Tuning a nanobody against UPF0102 protein O6P33_00040

The target is UPF0102 protein O6P33_00040 from Gammaproteobacteria: MRRRLTKHLKIGKAAEQHALNHLKKSGLSIITQNWSCRFGEIDLIMLEQETVVFVEVRYRKNTHFGGALDSINQAKRDKLVRTAEVFLNEYPQWLEHSCRFDVITAQPCTAQVFNLDWIQDAFET

The starting nanobody, numbered sequentially along its chain, is: QLQLVESGGGLVQAGGSMRLSCAASRNVERDFLGWHRQAPGKQRELVAKILFDRTYYADSVKGRFTISRDNTKNTVYLQMNSLKVEDTAVYYCAAKRVFSRPEYWGQGTQVTVSS

Modelled complex:
């Protein structure tokens, strides 16, 4: 059992909650949060009209290395895609919907406020 | 780079059955695979979709059509039973990886249901 996650979870949860709120204000509704399987975890799964939107939220402290250009490496992408595939297999009511994967990068701004960079279709190549 | 080739279409009487096949040029085990159709003067519509062992059907075909696949042959099938004149259309096979922008389409196969 891992208690070590408490401090990092608080920072990550703040960024995640800020991203969730932003997505809701943009017209998306939540399907679930922090969905996990043996391949990994997806931070947010949202619905935009007829599209299921899988969201990875990334917290960024250091803006000097790969600010807007920070990308998820291929191994991480593969794990996230597999995790999403397991979700769709377990909840087949979403199979008729289009799917996409978005990335939100959260940078601290002031007083626990985050600047968000929302990249839609981040895994399109 | 994915090629999809449909076969099995043709003319069939209402109430009859027909099986469409779609051969893929690579392994499609992890793709969304689907059948769409387009009747004259209408927009293309989803008929059936499969990911892994899960399936979805348009309401107009539920209980009559069955999508399946054979991963050893890289082939997806559409079994069509109790065919109606309204099922007359060009049927297209489609494949898309969950998050890849290119959606691949076959050239289509004509299904004509006569009364």
């Amino acid at each position: 059992m891992r208690r070590r996650l408490t401090k990092h979870l608080k920072i990550g949860k703040a960024a995640e909650q800020h991203a969730l709120n932003h997505l809701k204000k943009s017209g998306l509704s939540i399907i679930t949060q922090n969905w996990s399987c043996r391949f990994g975890e997806i931070d947010l799964i949202m619905l935009e009209q007829e599209t299921v939107v899988f969201v990875e939220v990334r917290y960024r402290k250091n803006t000097h290395f790969g600010g807007a250009l920070d990308s998820i490496n291929q191994a991480k992408r593969d794990k996230l895609v597999r995790t999403a595939e397991v979700f769709l297999n377990e909840y087949p009511q979403w199979l008729e919907h289009s799917c996409r994967f978005d990335v939100i990068t959260a940078q601290p701004c002031t007083a626990q406020v985050f600047n968000l960079d929302w990249i839609q279709d981040a895994f399109e190549t | 780079q994915l090629q999809l080739v449909e076969s099995g279409g043709g003319l069939v009487q209402a109430g009859g059955s027909m099986r469409l096949s779609c051969a893929a040029s690579r392994n499609v085990e992890r793709d969304f695979l689907g059948w769409h159709r387009q009747a004259p003067g209408k927009q293309r519509e989803l008929v059936a979709k499969i990911l892994f062992d899960r399936t979805y059907y348009a309401d107009s075909v539920k209980g009559r059509f069955t999508i399946s696949r054979d991963n050893t042959k890289n082939t997806v099938y559409l079994q069509m039973n109790s065919l109606k004149v309204e099922d007359t259309a060009v049927y297209y096979c489609a494949a898309k990886r969950v998050f890849s922008r290119p959606e691949y389409w076959g050239q289509g196969t004509q299904v004509t249901v006569s009364s």

Every structure and outcome here is a computer prediction, with nothing measured in a lab.

Problem: If the starting binder carries Tyr56→Val in CDR2, does its predicted binding get stronger?

Solution: No, it stays about the same. Tyrosine rests against the target's Glu96, while valine meets neighboring Leu95. The binder's Phe32 also loses touch with target Cys99, and its Arg54 with target Leu95. A smaller hydrophobic side chain seems adequate here, but the parent, meaning the best design so far, stays unchanged.

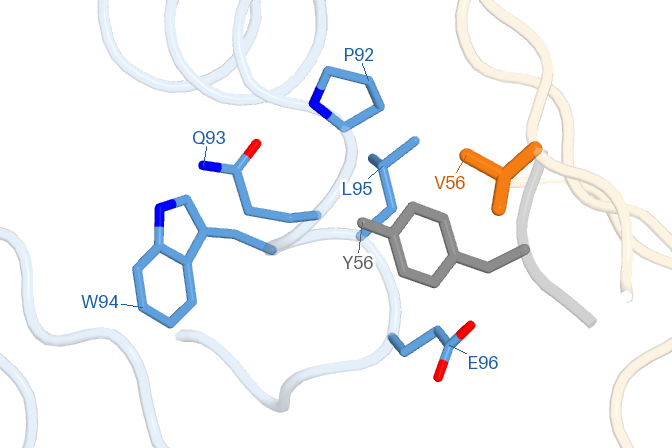
Tyr56→Val near target Leu95 and Glu96, with the old side chain gray, the new one orange and target residues blue. Here and below, any dashes link polar atoms that lie close in one sampled model; some don't hold up in repeat predictions, and the text doesn't count them.

Problem: Imagine a variant that differs from the parent only by Phe99→Tyr in CDR3. How does its affinity compare?

Solution: Predicted affinity is lower. The phenylalanine nestles among the target's Phe54, Val81, Ala84, Cys99, Arg100 and Phe101, a largely hydrophobic pocket. The variant cannot be placed reliably, but burying tyrosine's extra hydroxyl there is plausibly costly.

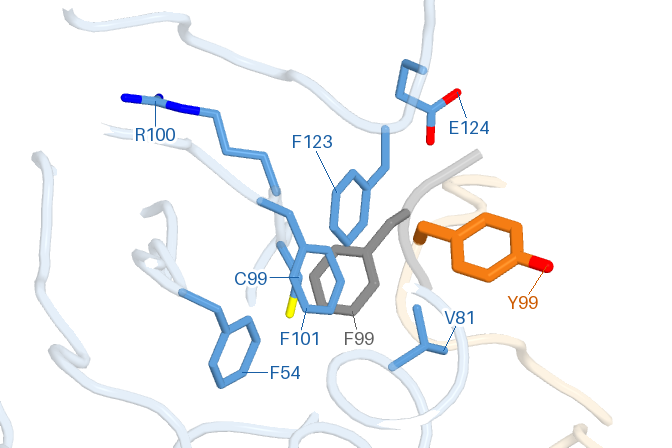
Phe99→Tyr among target Phe54, Val81, Cys99 and Phe101.

Problem: Does Lys49→Tyr in CDR2 do anything to binding at all?

Solution: Yes, it weakens predicted binding. Lysine lies along the target's Leu95 and donates a hydrogen bond to its backbone. The variant's pose is uncertain, though a rigid ring may be unable to copy the reach of that flexible chain.

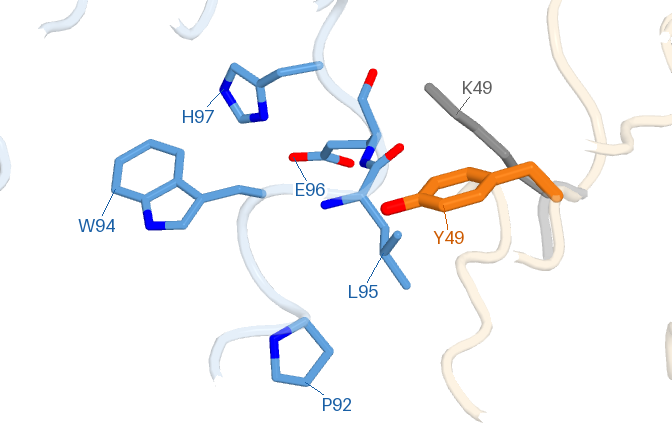
Lys49→Tyr near target Leu95 and Glu96, with the variant laid onto the parent's pose.

Problem: Would Phe99→Ser in CDR3 strengthen binding?

Solution: No, binding is predicted to weaken instead, and no dependable pose emerges. Serine is small and polar, so it probably leaves empty the space that the ring fills between the target's Phe54, Val81 and Phe101.

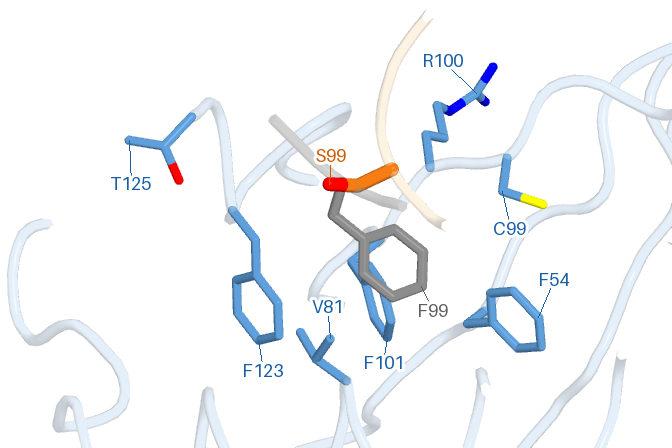
Phe99→Ser with target Phe54, Val81 and Phe101.

Problem: Suppose the only edit is Arg54→Leu in CDR2. How does affinity compare with the parent's?

Solution: Computed affinity is lower. Arginine hydrogen-bonds to the backbone of target Asn89 and leans against that residue, Pro92 and Leu95. Leucine's side chain cannot form such a bond, which may contribute, although the variant's placement is too uncertain to tell.

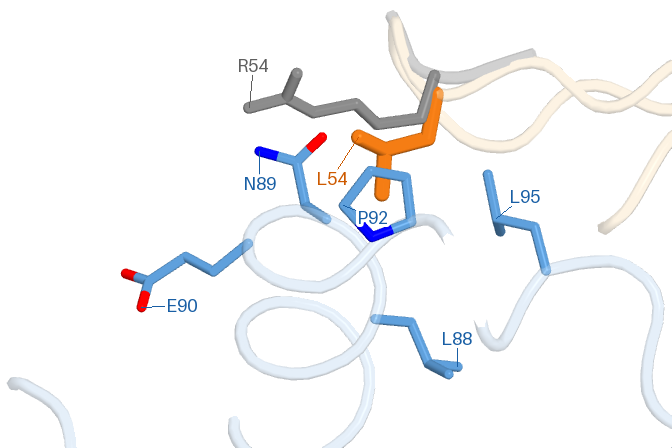
Arg54→Leu near target Asn89, Pro92 and Leu95, with the variant laid onto the parent's pose.

Problem: Does Lys96→Ile in CDR3 affect binding?

Solution: Yes, modelled binding weakens. This lysine only grazes the target's Cys99, and the variant has no trustworthy pose, so the contacts do not explain the loss.

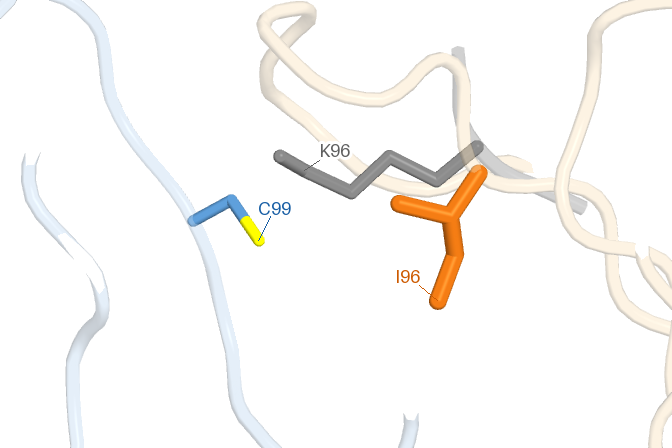
Lys96→Ile beside target Cys99.

Problem: If the binder carries Arg54→Gly in CDR2, does it bind more strongly?

Solution: Yes, predicted binding is far stronger, and this variant becomes the parent. Arginine's contacts with target Pro92 and Leu95 disappear, as does the contact between binder Phe32 and target Cys99. In exchange, the binder's Gly54 and Asp53 both make backbone hydrogen bonds to target Asn89. Since leucine hurts here, removing the charge is evidently not enough. Glycine's tiny size and backbone freedom probably let the loop settle against the target's helix.

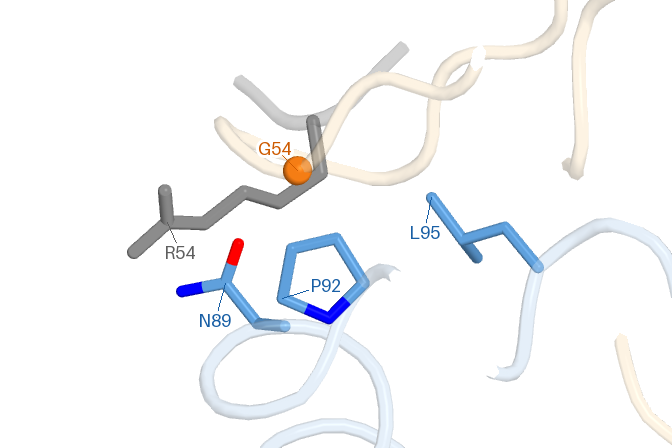
Arg54→Gly with target Asn89, Pro92 and Leu95.

Problem: Picture this new parent with just Asp53→Tyr in CDR2. How does its affinity compare?

Solution: Predicted affinity is far lower. The backbone bond to target Asn89 gives way to a tyrosine contact with target Val86, and the binder shifts. Its Phe32 now meets target Glu85, and its Lys49 forms a salt bridge with target Glu96. However, the binder's Arg30 loses its salt bridge to Glu85, while its Leu51 and Phe52 leave target Leu88 and Asn89, respectively. The bulky ring seems incompatible with the loop's close fit.

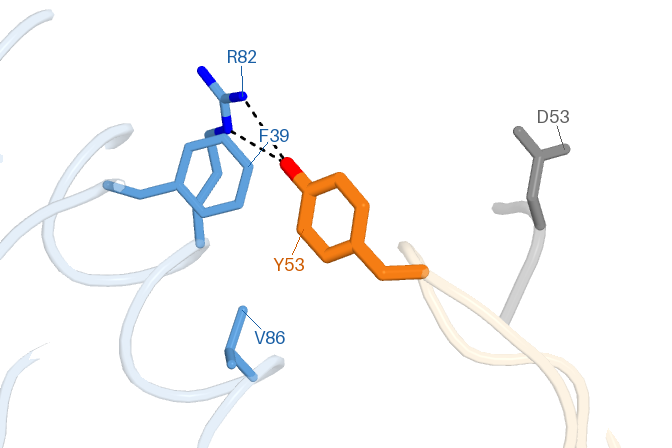
Asp53→Tyr near target Phe39, Arg82 and Val86, with the parent laid onto the variant's pose.

Problem: With Gly54 in the binder, does Phe99→Tyr do anything to binding?

Solution: Yes, it greatly weakens predicted binding, and again the variant cannot be positioned with confidence. The parent's ring still occupies the same pocket, which appears to disfavor a hydroxyl with either version of CDR2.

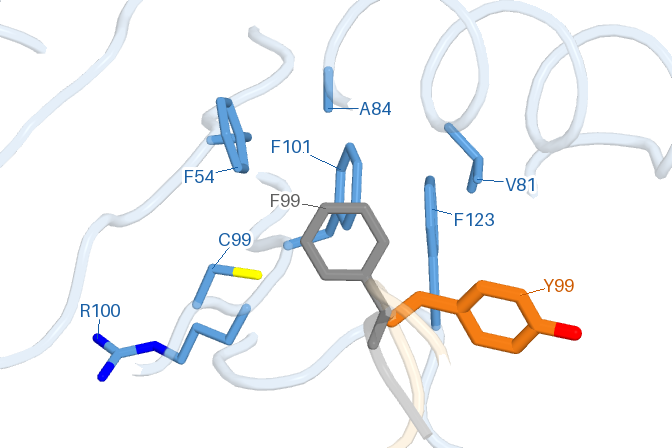
Phe99→Tyr among target Phe54, Val81, Ala84 and Phe101.

Problem: If the binder carries Tyr56→Ala in CDR2, does its binding get stronger?

Solution: No, it is predicted to weaken instead. In this parent, tyrosine rests on the target's Leu95 and Glu96, whereas alanine only skims those two and Pro92. Valine makes little difference in the starting binder, so the position may simply need more bulk than a methyl group offers, though the two edits are made in different parents.

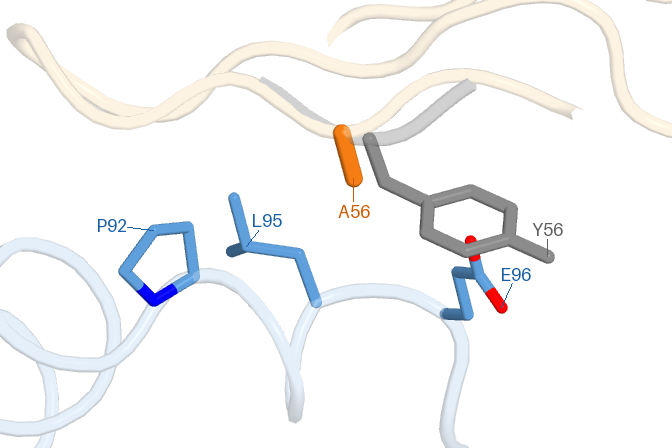
Tyr56→Ala near target Pro92, Leu95 and Glu96.

Problem: Take a variant whose only edit is Phe52→Tyr in CDR2. How does its affinity compare?

Solution: Computed affinity is roughly unchanged, and the parent is kept. Both rings lie against the target's Glu85 and Asn89, and tyrosine adds hydrogen bonds to target Arg82 and Glu85. This polar patch accepts a hydroxyl, but the new bonds may merely replace ones made with water.

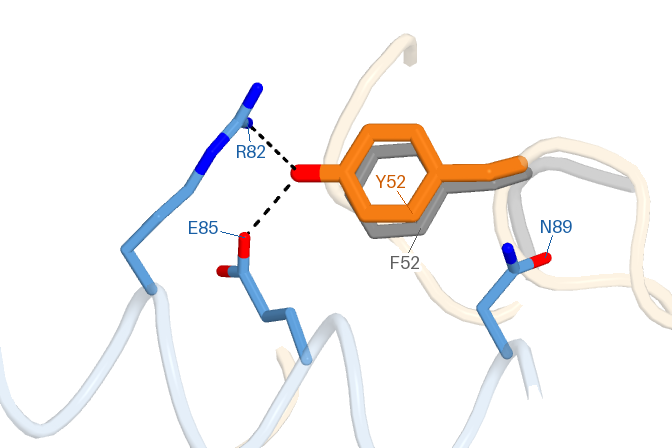
Phe52→Tyr with target Arg82, Glu85 and Asn89.

Problem: Does Arg30→Thr in CDR1 make any difference to binding?

Solution: Yes, predicted binding is far weaker. Arginine forms a salt bridge with the target's Glu85, while also touching the like-charged target Arg82. The variant gives no reliable pose, but short, neutral threonine cannot supply the bridge, a loss that seems to outweigh any relief from repulsion.

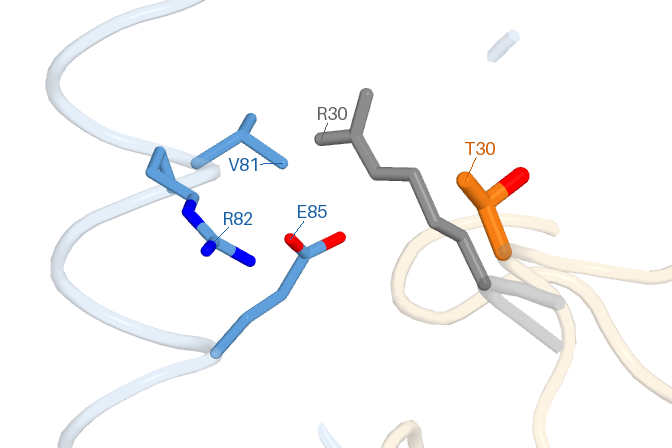
Arg30→Thr near target Val81, Arg82 and Glu85.

Problem: Would Leu51→Ile in CDR2 make binding stronger?

Solution: No, modelled binding weakens sharply. The binder's leucine sits against the target's Leu88 and Leu95, a good match of hydrophobic surfaces. Isoleucine is the same size and just as oily, but it branches closer to the backbone. Shape is therefore the likely issue, although the variant's pose is too doubtful to show how.

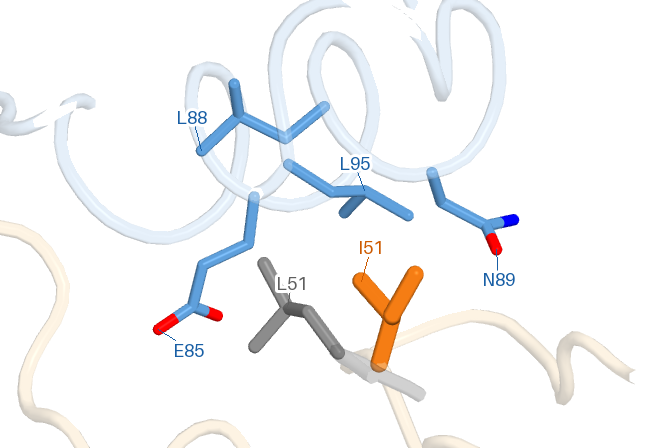
Leu51→Ile with target Glu85, Leu88, Asn89 and Leu95.

Problem: Imagine the parent with only Arg30→Leu in CDR1. Where does its affinity stand?

Solution: It is predicted to be far lower, and the variant finds no convincing position on the target. Leucine has more hydrocarbon than threonine, yet it likewise lacks a charge to pair with target Glu85. Together, the two variants suggest that arginine's long reach and positive tip are what count here.

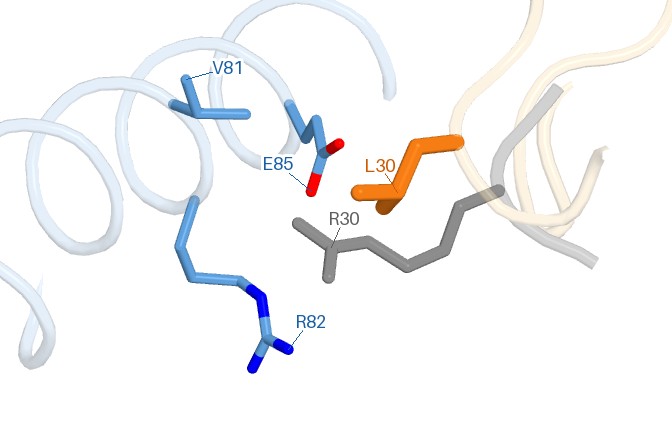
Arg30→Leu near target Val81, Arg82 and Glu85.

Problem: Does Thr55→Ala in CDR2 do anything to binding at all?

Solution: Yes, it strengthens predicted binding, and Ala55 joins Gly54 in the new parent. Threonine and alanine both only brush the target's Pro92 and Leu95, so the local contacts do not explain the gain. Elsewhere, binder Phe32 regains its contact with target Cys99. The smaller side chain may allow a subtle adjustment in how the binder sits.

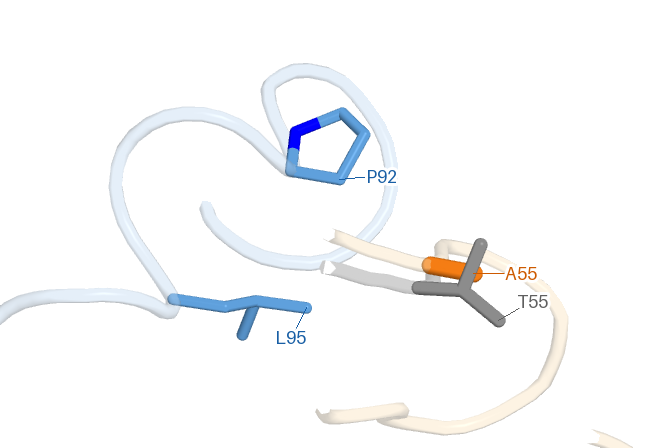
Thr55→Ala beside target Pro92 and Leu95.

Problem: If the binder carries Phe99→Asn in CDR3, does it bind more strongly?

Solution: No, computed binding is far weaker. Asparagine still touches the target's Val81 and Phe101, but gives up the ring's contacts with target Phe54, Ala84, Cys99 and Arg100. The binder's Tyr56 also loses a hydrogen bond to target Glu96. Binder Val98 picks up a contact with target Phe101, and binder Arg101 a salt bridge with target Asp121, but these apparently cannot make up for a polar amide in a partly empty hydrophobic pocket.

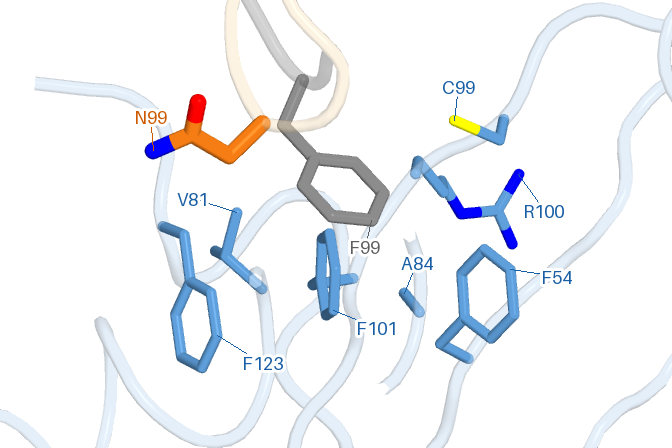
Phe99→Asn among target Phe54, Val81, Ala84 and Phe101.

Problem: Suppose a variant differs from the parent only by Phe32→Ile in CDR1. How does its affinity compare?

Solution: Predicted affinity is higher, and this variant becomes the parent. Phenylalanine touches the target's Leu88, Leu95 and Cys99, while isoleucine keeps only Leu95. However, the binder's Val98 now rests against target Leu88 and Cys99, and its Tyr56 reaches target Gln93. Trimming the ring probably makes room for a neighbor to share the hydrophobic patch, so a residue can touch less while the interface as a whole fits better.

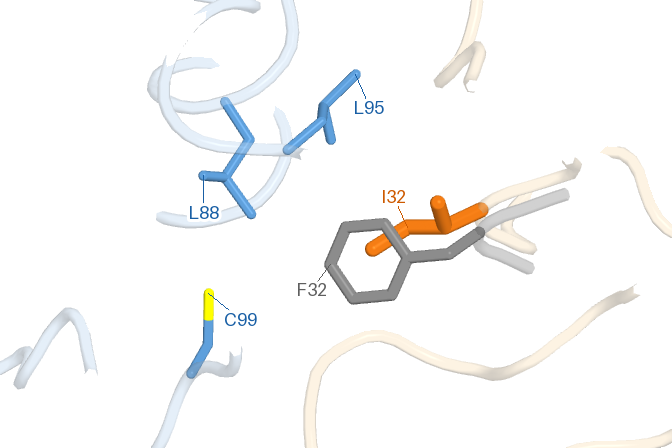
Phe32→Ile with target Leu88, Leu95 and Cys99.

Problem: Does Leu51→Tyr in CDR2 change binding?

Solution: Yes, it greatly weakens modelled binding. Tyrosine keeps leucine's contacts with the target's Glu85, Leu88 and Leu95, and adds Asn89. Yet binder Phe52 leaves target Glu85, binder Val98 leaves target Cys99, and the salt bridge from binder Arg101 to target Asp121 breaks. The larger ring may act as a wedge that holds other parts of the binder away.

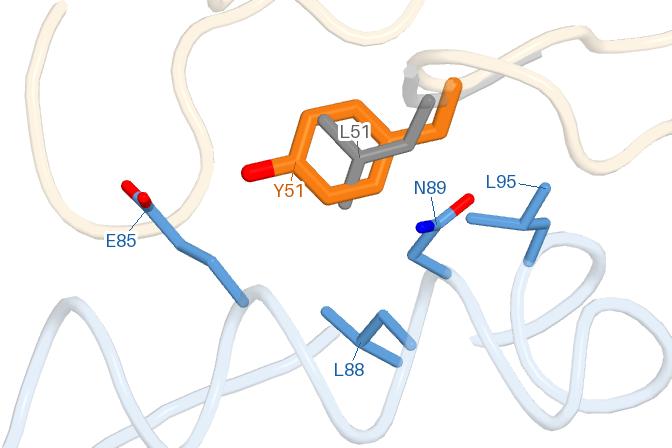
Leu51→Tyr with target Glu85, Leu88, Asn89 and Leu95.

The best design overall carries Phe32→Ile + Arg54→Gly + Thr55→Ala and is predicted to bind far more strongly than the starting nanobody, with a confidently modelled interface. Its sequence is: QLQLVESGGGLVQAGGSMRLSCAASRNVERDILGWHRQAPGKQRELVAKILFDGAYYADSVKGRFTISRDNTKNTVYLQMNSLKVEDTAVYYCAAKRVFSRPEYWGQGTQVTVSS

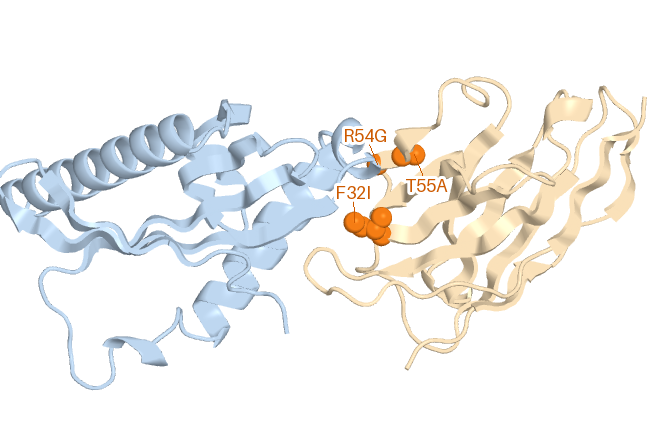
The final complex, with the target pale blue, the binder pale orange and the side chains that differ from the start shown as orange spheres.

So what does this target want from a binder? The predictions favor phenylalanine at binder position 99, filling the pocket around target Phe54, Val81 and Phe101. They also favor leucine at 51 and the compact isoleucine at 32, which together with binder Val98 cover target Leu88, Leu95 and Cys99. Around this hydrophobic core, they prefer binder Arg30 for its salt bridge to target Glu85 and binder Lys49 for its hydrogen bond to the backbone of target Leu95. Binder Arg101 pairs with target Asp121, though no variant tests it directly.

In CDR2, the predictions favor a close fit against target Asn89, with aspartate at binder position 53, glycine at 54 and alanine at 55. Position 52 accepts phenylalanine or tyrosine, and position 56 appears to need something larger than alanine. They argue against polar groups at binder position 99, a reshaped or bulkier side chain at 51, a ring at 49 or 53, and neutral replacements for Arg30. They also favor keeping binder Lys96, even though it scarcely reaches the target.